The target is L-threonylcarbamoyladenylate synthase, from bacteria.

Target sequence: MTAHLYYSPLKWKELAELVNQVRLGGVGLFPTDTVYGIGCRANSNDSTMAIYRIKERPVDKTLPLLIGGWEMFDRYCGKIATENRQRLEELWPGALTVVVPASQAARTLSYHCIREGTIAMRMPNHARLRFLIEQLGVPLASTSANLSGKSEALTLEMVSQKLRGAVDWAWSEPIPQKEPLPSTVIDLSRGEVQILREGGIHWNGKKTSEDPCC

Starting minibinder: DEELLKAIQLFFLEYTMMLIKSGASLETLVQAVMSFFEEQEITSKDEVKDMLKKHGIGDNEEVLDAFEDYDDEDNLEELAEALIEALKKYLQ

A model of the two together, with the target as the first chain:
Amino acid sequence: MTAHLYYSPLKWKELAELVNQVRLGGVGLFPTDTVYGIGCRANSNDSTMAIYRIKERPVDKTLPLLIGGWEMFDRYCGKIATENRQRLEELWPGALTVVVPASQAARTLSYHCIREGTIAMRMPNHARLRFLIEQLGVPLASTSANLSGKSEALTLEMVSQKLRGAVDWAWSEPIPQKEPLPSTVIDLSRGEVQILREGGIHWNGKKTSEDPCC
Amino acid sequence: DEELLKAIQLFFLEYTMMLIKSGASLETLVQAVMSFFEEQEITSKDEVKDMLKKHGIGDNEEVLDAFEDYDDEDNLEELAEALIEALKKYLQ
């Protein structure tokens, strides 16, 4: 199968076609605000399994979710402290991934996206990607578009030929950074806010992590 | 193809409304609208109002009031601003 190639700036027709590729369950390569991603709609086990085959990803690593907006966040996020929800509104869209309790609606997502009752979500700072996700109506299951142990890609050309040859669609748009910027990863699924990885976004969440949350 | 055209118009309208909701600057909004006008070869107020009516946005005459001050087809950026105002009224 030959991948459908799209080049930014996308024409409006091309954006409509790209949304359809994702709706059909295709695996694709796409730009984000950080590094190139490989992903598919999050509500298909077959589509997410294809990511594991293509990347040779260990099956015990879950797939994070990219979300398009707050309605989608609220649908799939279980209970978290109001203060944490408000803090997210100050930081998203951005290079911040949060681990949260999975809501009951999250049962409709691929089991590859759920780990011990939690999901990982990020609202990327990339408007057309968020729009694609909103039009899809479910999160985009996603991970970095590099083979294990290899450098992350900032252009489609930097993504390995193995990955480029295996996907159903690819969206070419150089990410305007000199080097990959790691996302911050925060765990909000427990009583305390825990910083799992420090990136460019600072949670400054010491105050909320000291208080009881229910 | 009419179904494809309708889908493209819907994506544009929904994208623009998403940008409005997220607080995008007027400059960003105008750029998005102008790219759509160029791609679809839109040059007139009537074409824009017809599009809004086809998608149910123009059913509210108050929304279409945004175009009352747009007099002429000589400034597509002004038409783009009128469309943005119409979409803001629709989203209220």

All structures and binding effects here are computed estimates that have not been tested in the lab.

The first step is Y15E, in the binder's first helix, where the tyrosine rests against target W12, A127, R128 and F131. Compared with the starting design, the mutation produces looser predicted binding. The variant cannot be placed reliably on the target, probably because a charged carboxylate is a poor substitute for a ring between aromatic neighbors.

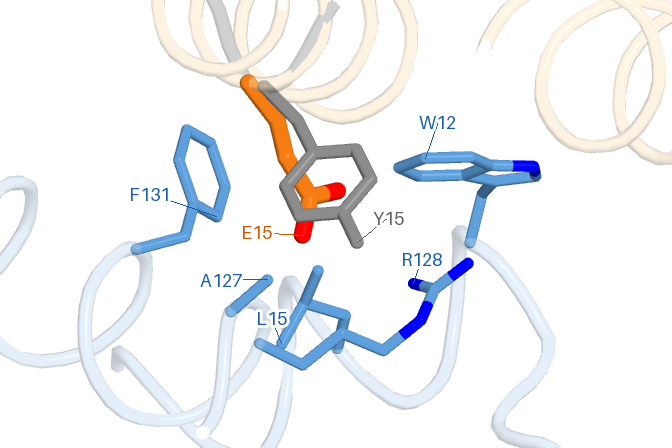
Y15E laid onto the earlier pose, with the old side chain gray, the new one orange, and target W12, L15, A127, R128 and F131 blue. The close-ups each come from a single predicted structure, whose polar contacts are dashed; the text follows the consensus of the predictions, so the two can differ.

Next is S22E, farther along that helix, at a serine with no stable target contact. The predicted hold on the target becomes much tighter, and this variant is now the current lead. The glutamate forms a salt bridge with target R130, the likely source of the gain, and binder S25 picks up a hydrogen bond to target D211.

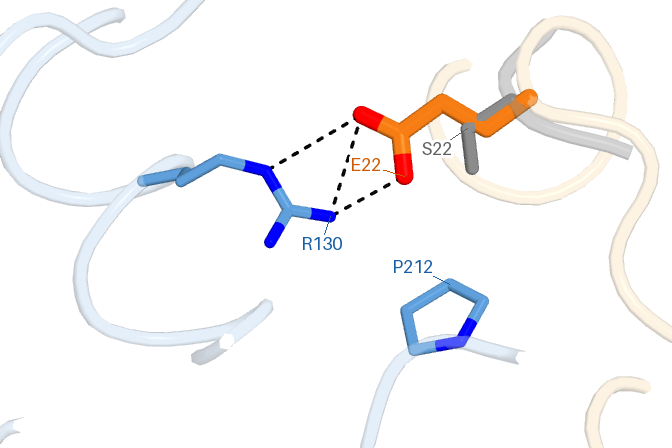
S22E with target R130 and P212.

F11Q replaces a binder ring that lies against target L15, A16, V19, F131 and Q135. In the model it appears detrimental to binding. The glutamine touches target W12 and hydrogen-bonds to Q135, but the binder shifts, and its L4 and I8 leave target K13. A polar amide probably suits this largely greasy patch poorly.

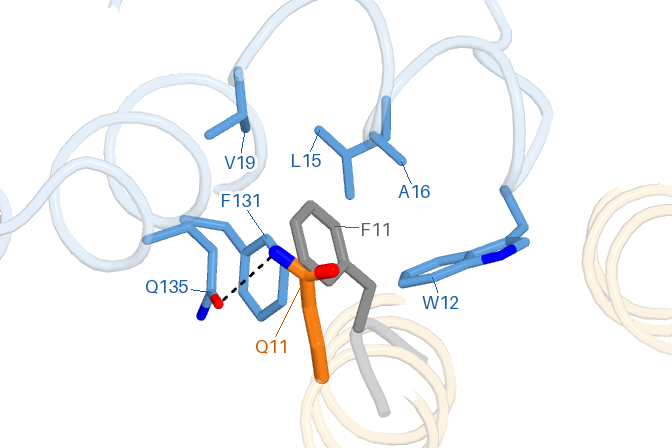
F11Q with target W12, L15, A16, V19, F131 and Q135.

E14S shortens a binder glutamate that leans on target F131 and hydrogen-bonds to Q135. According to the model, binding is essentially unaffected, and the current lead keeps E14. Serine still touches target F131, while the bond to Q135 goes, as does the one from binder S25 to target D211. Neither bond seems essential.

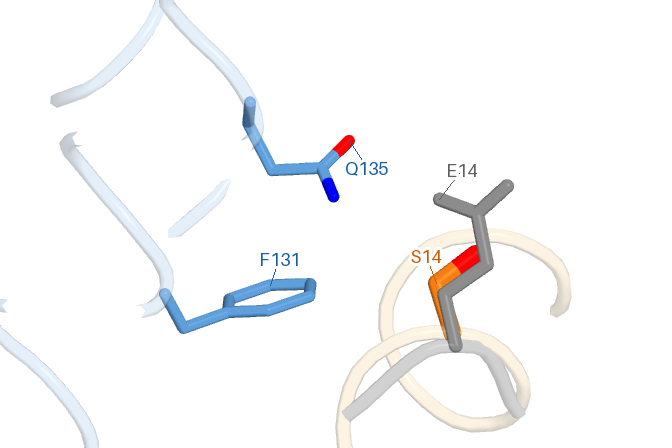
E14S with target F131 and Q135.

E39K reverses a charge in the binder's second helix, where the glutamate contacts target K11 and W12 and hydrogen-bonds to the backbone of W12 and K13. Against the current lead, it gives weaker predicted binding. The backbone bonds disappear, the pose moves, and the lysine ends up beside target K13. Losing a hydrogen-bond acceptor and pairing like charges probably both hurt.

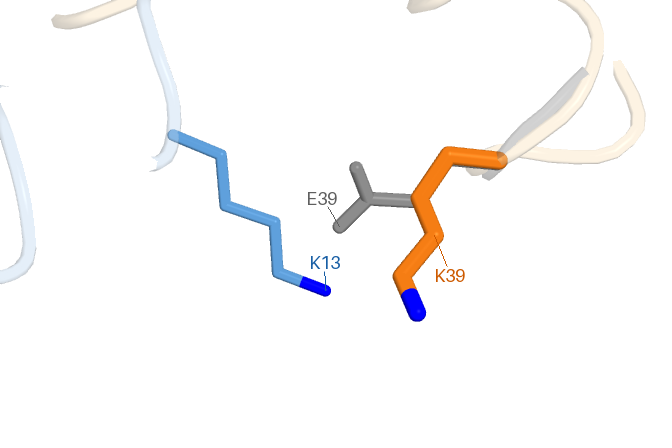
E39K near target K13, with the old binder laid onto the new pose.

E14V puts valine in place of the binder glutamate that meets target F131 and Q135. The computed hold is much looser, and no dependable pose emerges. Since serine is tolerated, the missing hydrogen bond is unlikely to be the cause. Valine's branching near the backbone may fit this spot badly, but the contacts do not settle it.

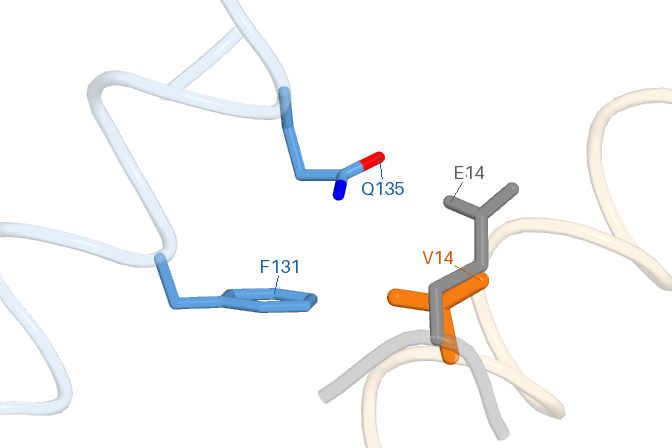
E14V with target F131 and Q135.

Y15W enlarges the binder ring that sits among target W12, A127, R128 and F131. It appears harmful to modeled binding. Tryptophan reaches target L10 and L15 but gives up A127, and the binder moves, pulling its L4 and I8 off target K13. Being aromatic is apparently not enough, and tyrosine's size and shape may matter too.

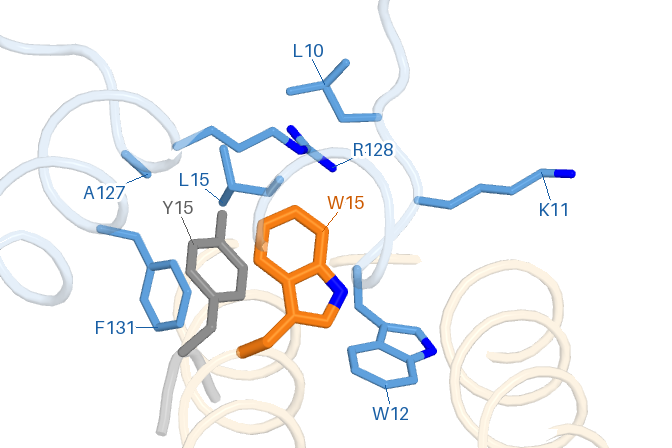
Y15W with target L10, W12, L15, A127, R128 and F131.

A24R changes a binder loop alanine that only grazes target D211 and P212. The model says this decreases binding. Arginine makes a salt bridge with target D211 but also approaches the positive R130, and binder S25 and T28 lose their hydrogen bonds to D211. Those costs plausibly outweigh the new ion pair.

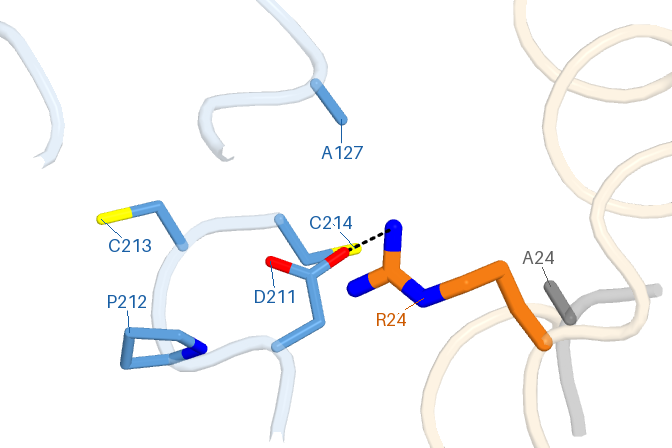
A24R with target A127, D211 and P212.

Y15D puts a short acid in place of the binder tyrosine, whose ring contacts target W12, A127, R128 and F131. Relative to the current lead, predicted binding is far looser. As with glutamate, there is no trustworthy pose, and aspartate presumably covers even less of the nonpolar surface.

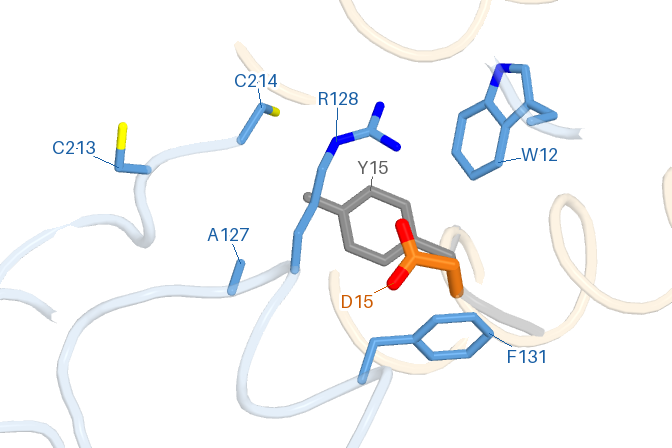
Y15D laid onto the earlier pose, with target W12, A127, R128 and F131.

E22D trims a methylene from the binder residue that pairs with target R130. The predicted hold loosens. Aspartate keeps the salt bridge, so the contacts alone do not explain the drop, although a shorter arm may meet the arginine with poorer geometry.

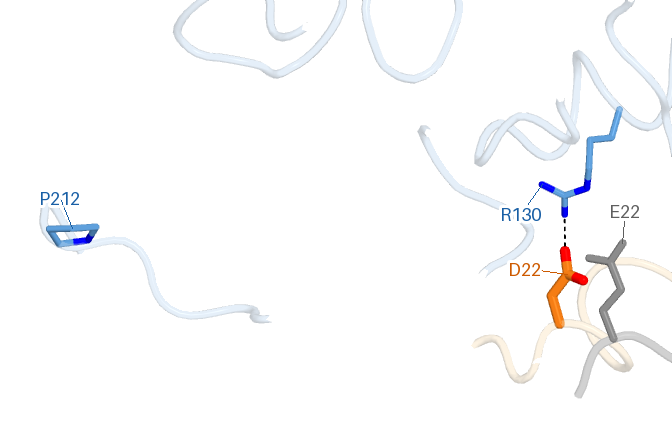
E22D with target R130 and P212.

E22T swaps that same partner of target R130 for a small, neutral side chain. It appears strongly detrimental to predicted binding, and the binder's placement becomes uncertain. Together with the serine and aspartate results, this suggests that the position needs both negative charge and reach.

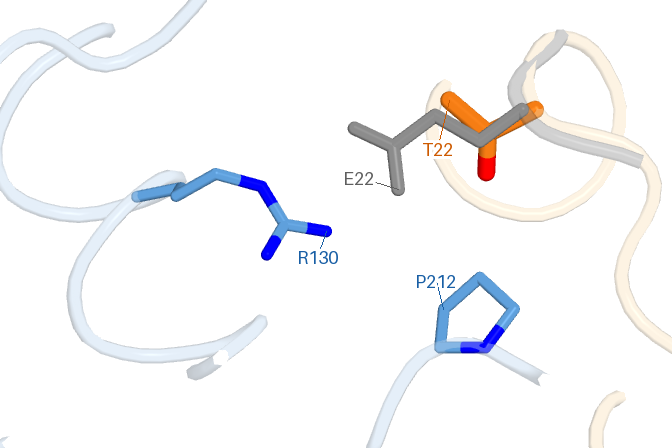
E22T with target R130 and P212.

L4F, near the start of the binder's first helix, replaces a leucine lying against target K13. According to the model, it increases binding, so it joins S22E in the current lead. Oddly, the phenylalanine has no persistent target contact. The pose shifts so that binder F11 meets target W12, while binder Y15 hydrogen-bonds to the backbone of target L10 and trades A127 and R128 for K11. The benefit may be indirect, as these contacts offer no clear explanation.

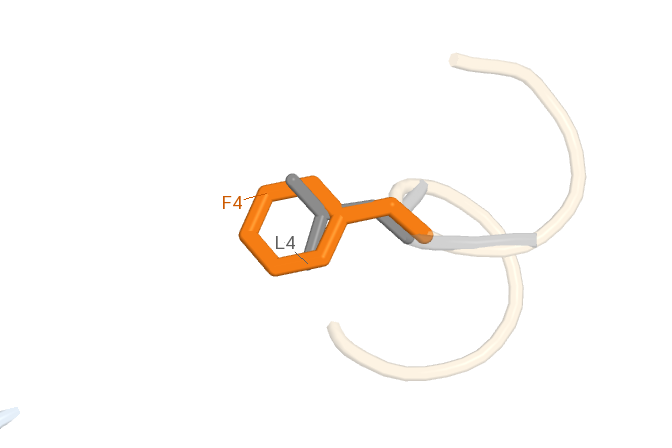
L4F with the old binder laid onto the new pose and no target residue close enough to draw.

A32I adds bulk in the binder's second helix, at an alanine that makes no consistent contact with the target. It produces far weaker predicted binding than the current lead. Isoleucine reaches target K11, but binder E22 loses its salt bridge to target R130, and binder F11 leaves target V19. The extra bulk may keep the rest of the interface from seating properly.

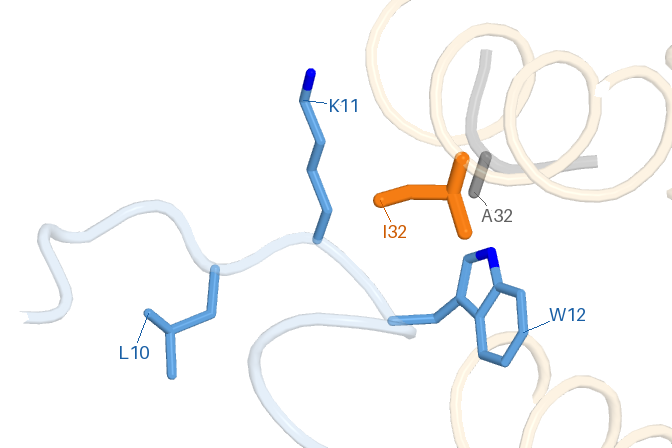
A32I with target L10, K11 and W12.

F11V shrinks the binder residue that now spans target W12, L15, A16, V19, F131 and Q135. The modeled hold is much tighter, and the mutation is carried into the current lead. Valine keeps target L15, A16 and F131, while binder F4 settles against target K13 and E17 and binder I8 regains K13. Binder Y15 gives up its contacts with target L10, K11 and L15. Given the glutamine result, the patch seems to prefer a nonpolar residue, and a compact one may let the start of the helix lie closer.

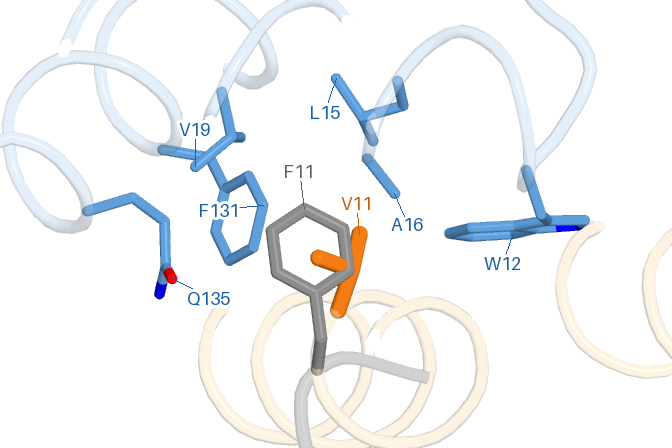
F11V with target W12, L15, A16, V19, F131 and Q135.

A32I is then tried on the binder carrying V11, where the alanine just brushes target W12. It appears unfavorable for predicted binding. Isoleucine only skims target L10, K11 and W12, yet the pose changes: binder F4 comes off target K13 and E17, and binder I8 off K13. Again, bulk here seems to disturb contacts elsewhere.

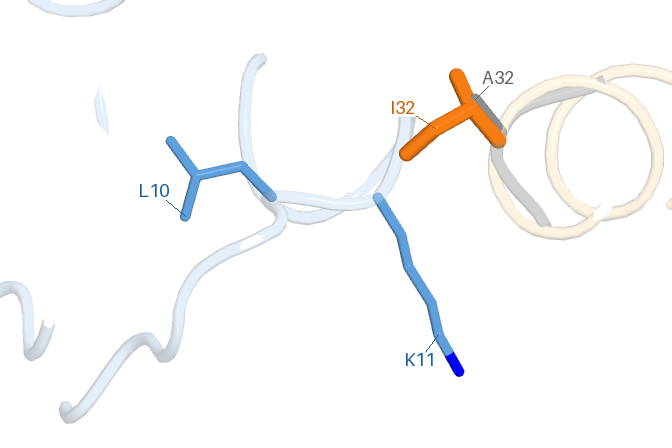
A32I near target L10 and K11, with the old binder laid onto the new pose.

F4E puts an acid where the binder's ring lies along target K13 and E17. The model leaves binding about the same, so the current lead keeps F4. Glutamate forms a salt bridge with target K13 but sits near the negative E17, and the attraction may roughly offset the repulsion and lost packing.

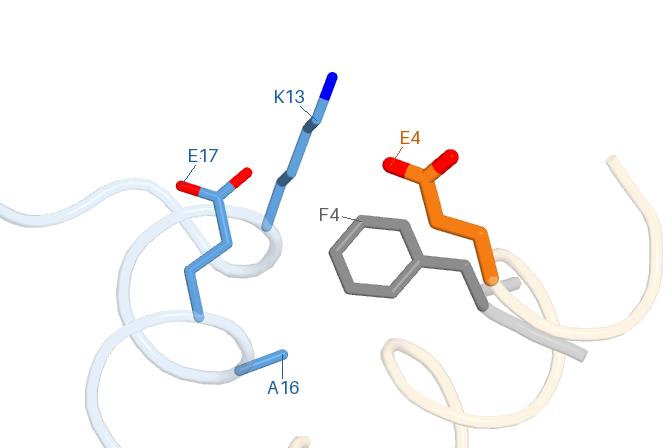
F4E with target K13, A16 and E17.

The best design overall carries L4F, F11V and S22E. Its interface is modeled with confidence, and it is predicted to bind far better than the start.

Final sequence: DEEFLKAIQLVFLEYTMMLIKEGASLETLVQAVMSFFEEQEITSKDEVKDMLKKHGIGDNEEVLDAFEDYDDEDNLEELAEALIEALKKYLQ

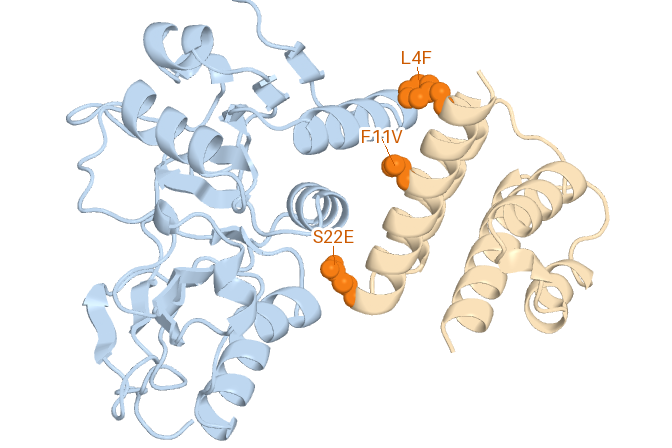
The final complex, with the target pale blue, the binder pale orange, and the side chains that differ from the start as orange spheres.

For this target, the predictions favor a mostly nonpolar helix face laid across target W12 and F131. Binder position 15 does best with tyrosine, which touches both, and position 11 with a compact hydrophobe such as valine, against target L15, A16 and F131. Binder I8, F12, S35 and F36 also meet target W12, and binder M18 covers target A127 and F131, though none of these is varied here.

Around that core, the predictions favor glutamate at binder position 22, to reach target R130, and at position 39, to bond with the backbone of target W12 and K13. Binder position 4 accepts phenylalanine or glutamate, and position 14 glutamate or serine. The binder changes to avoid are acids or tryptophan at 15, glutamine at 11, valine at 14, shorter or neutral residues at 22, positive charges at 24 or 39, and the bulk of isoleucine at 32.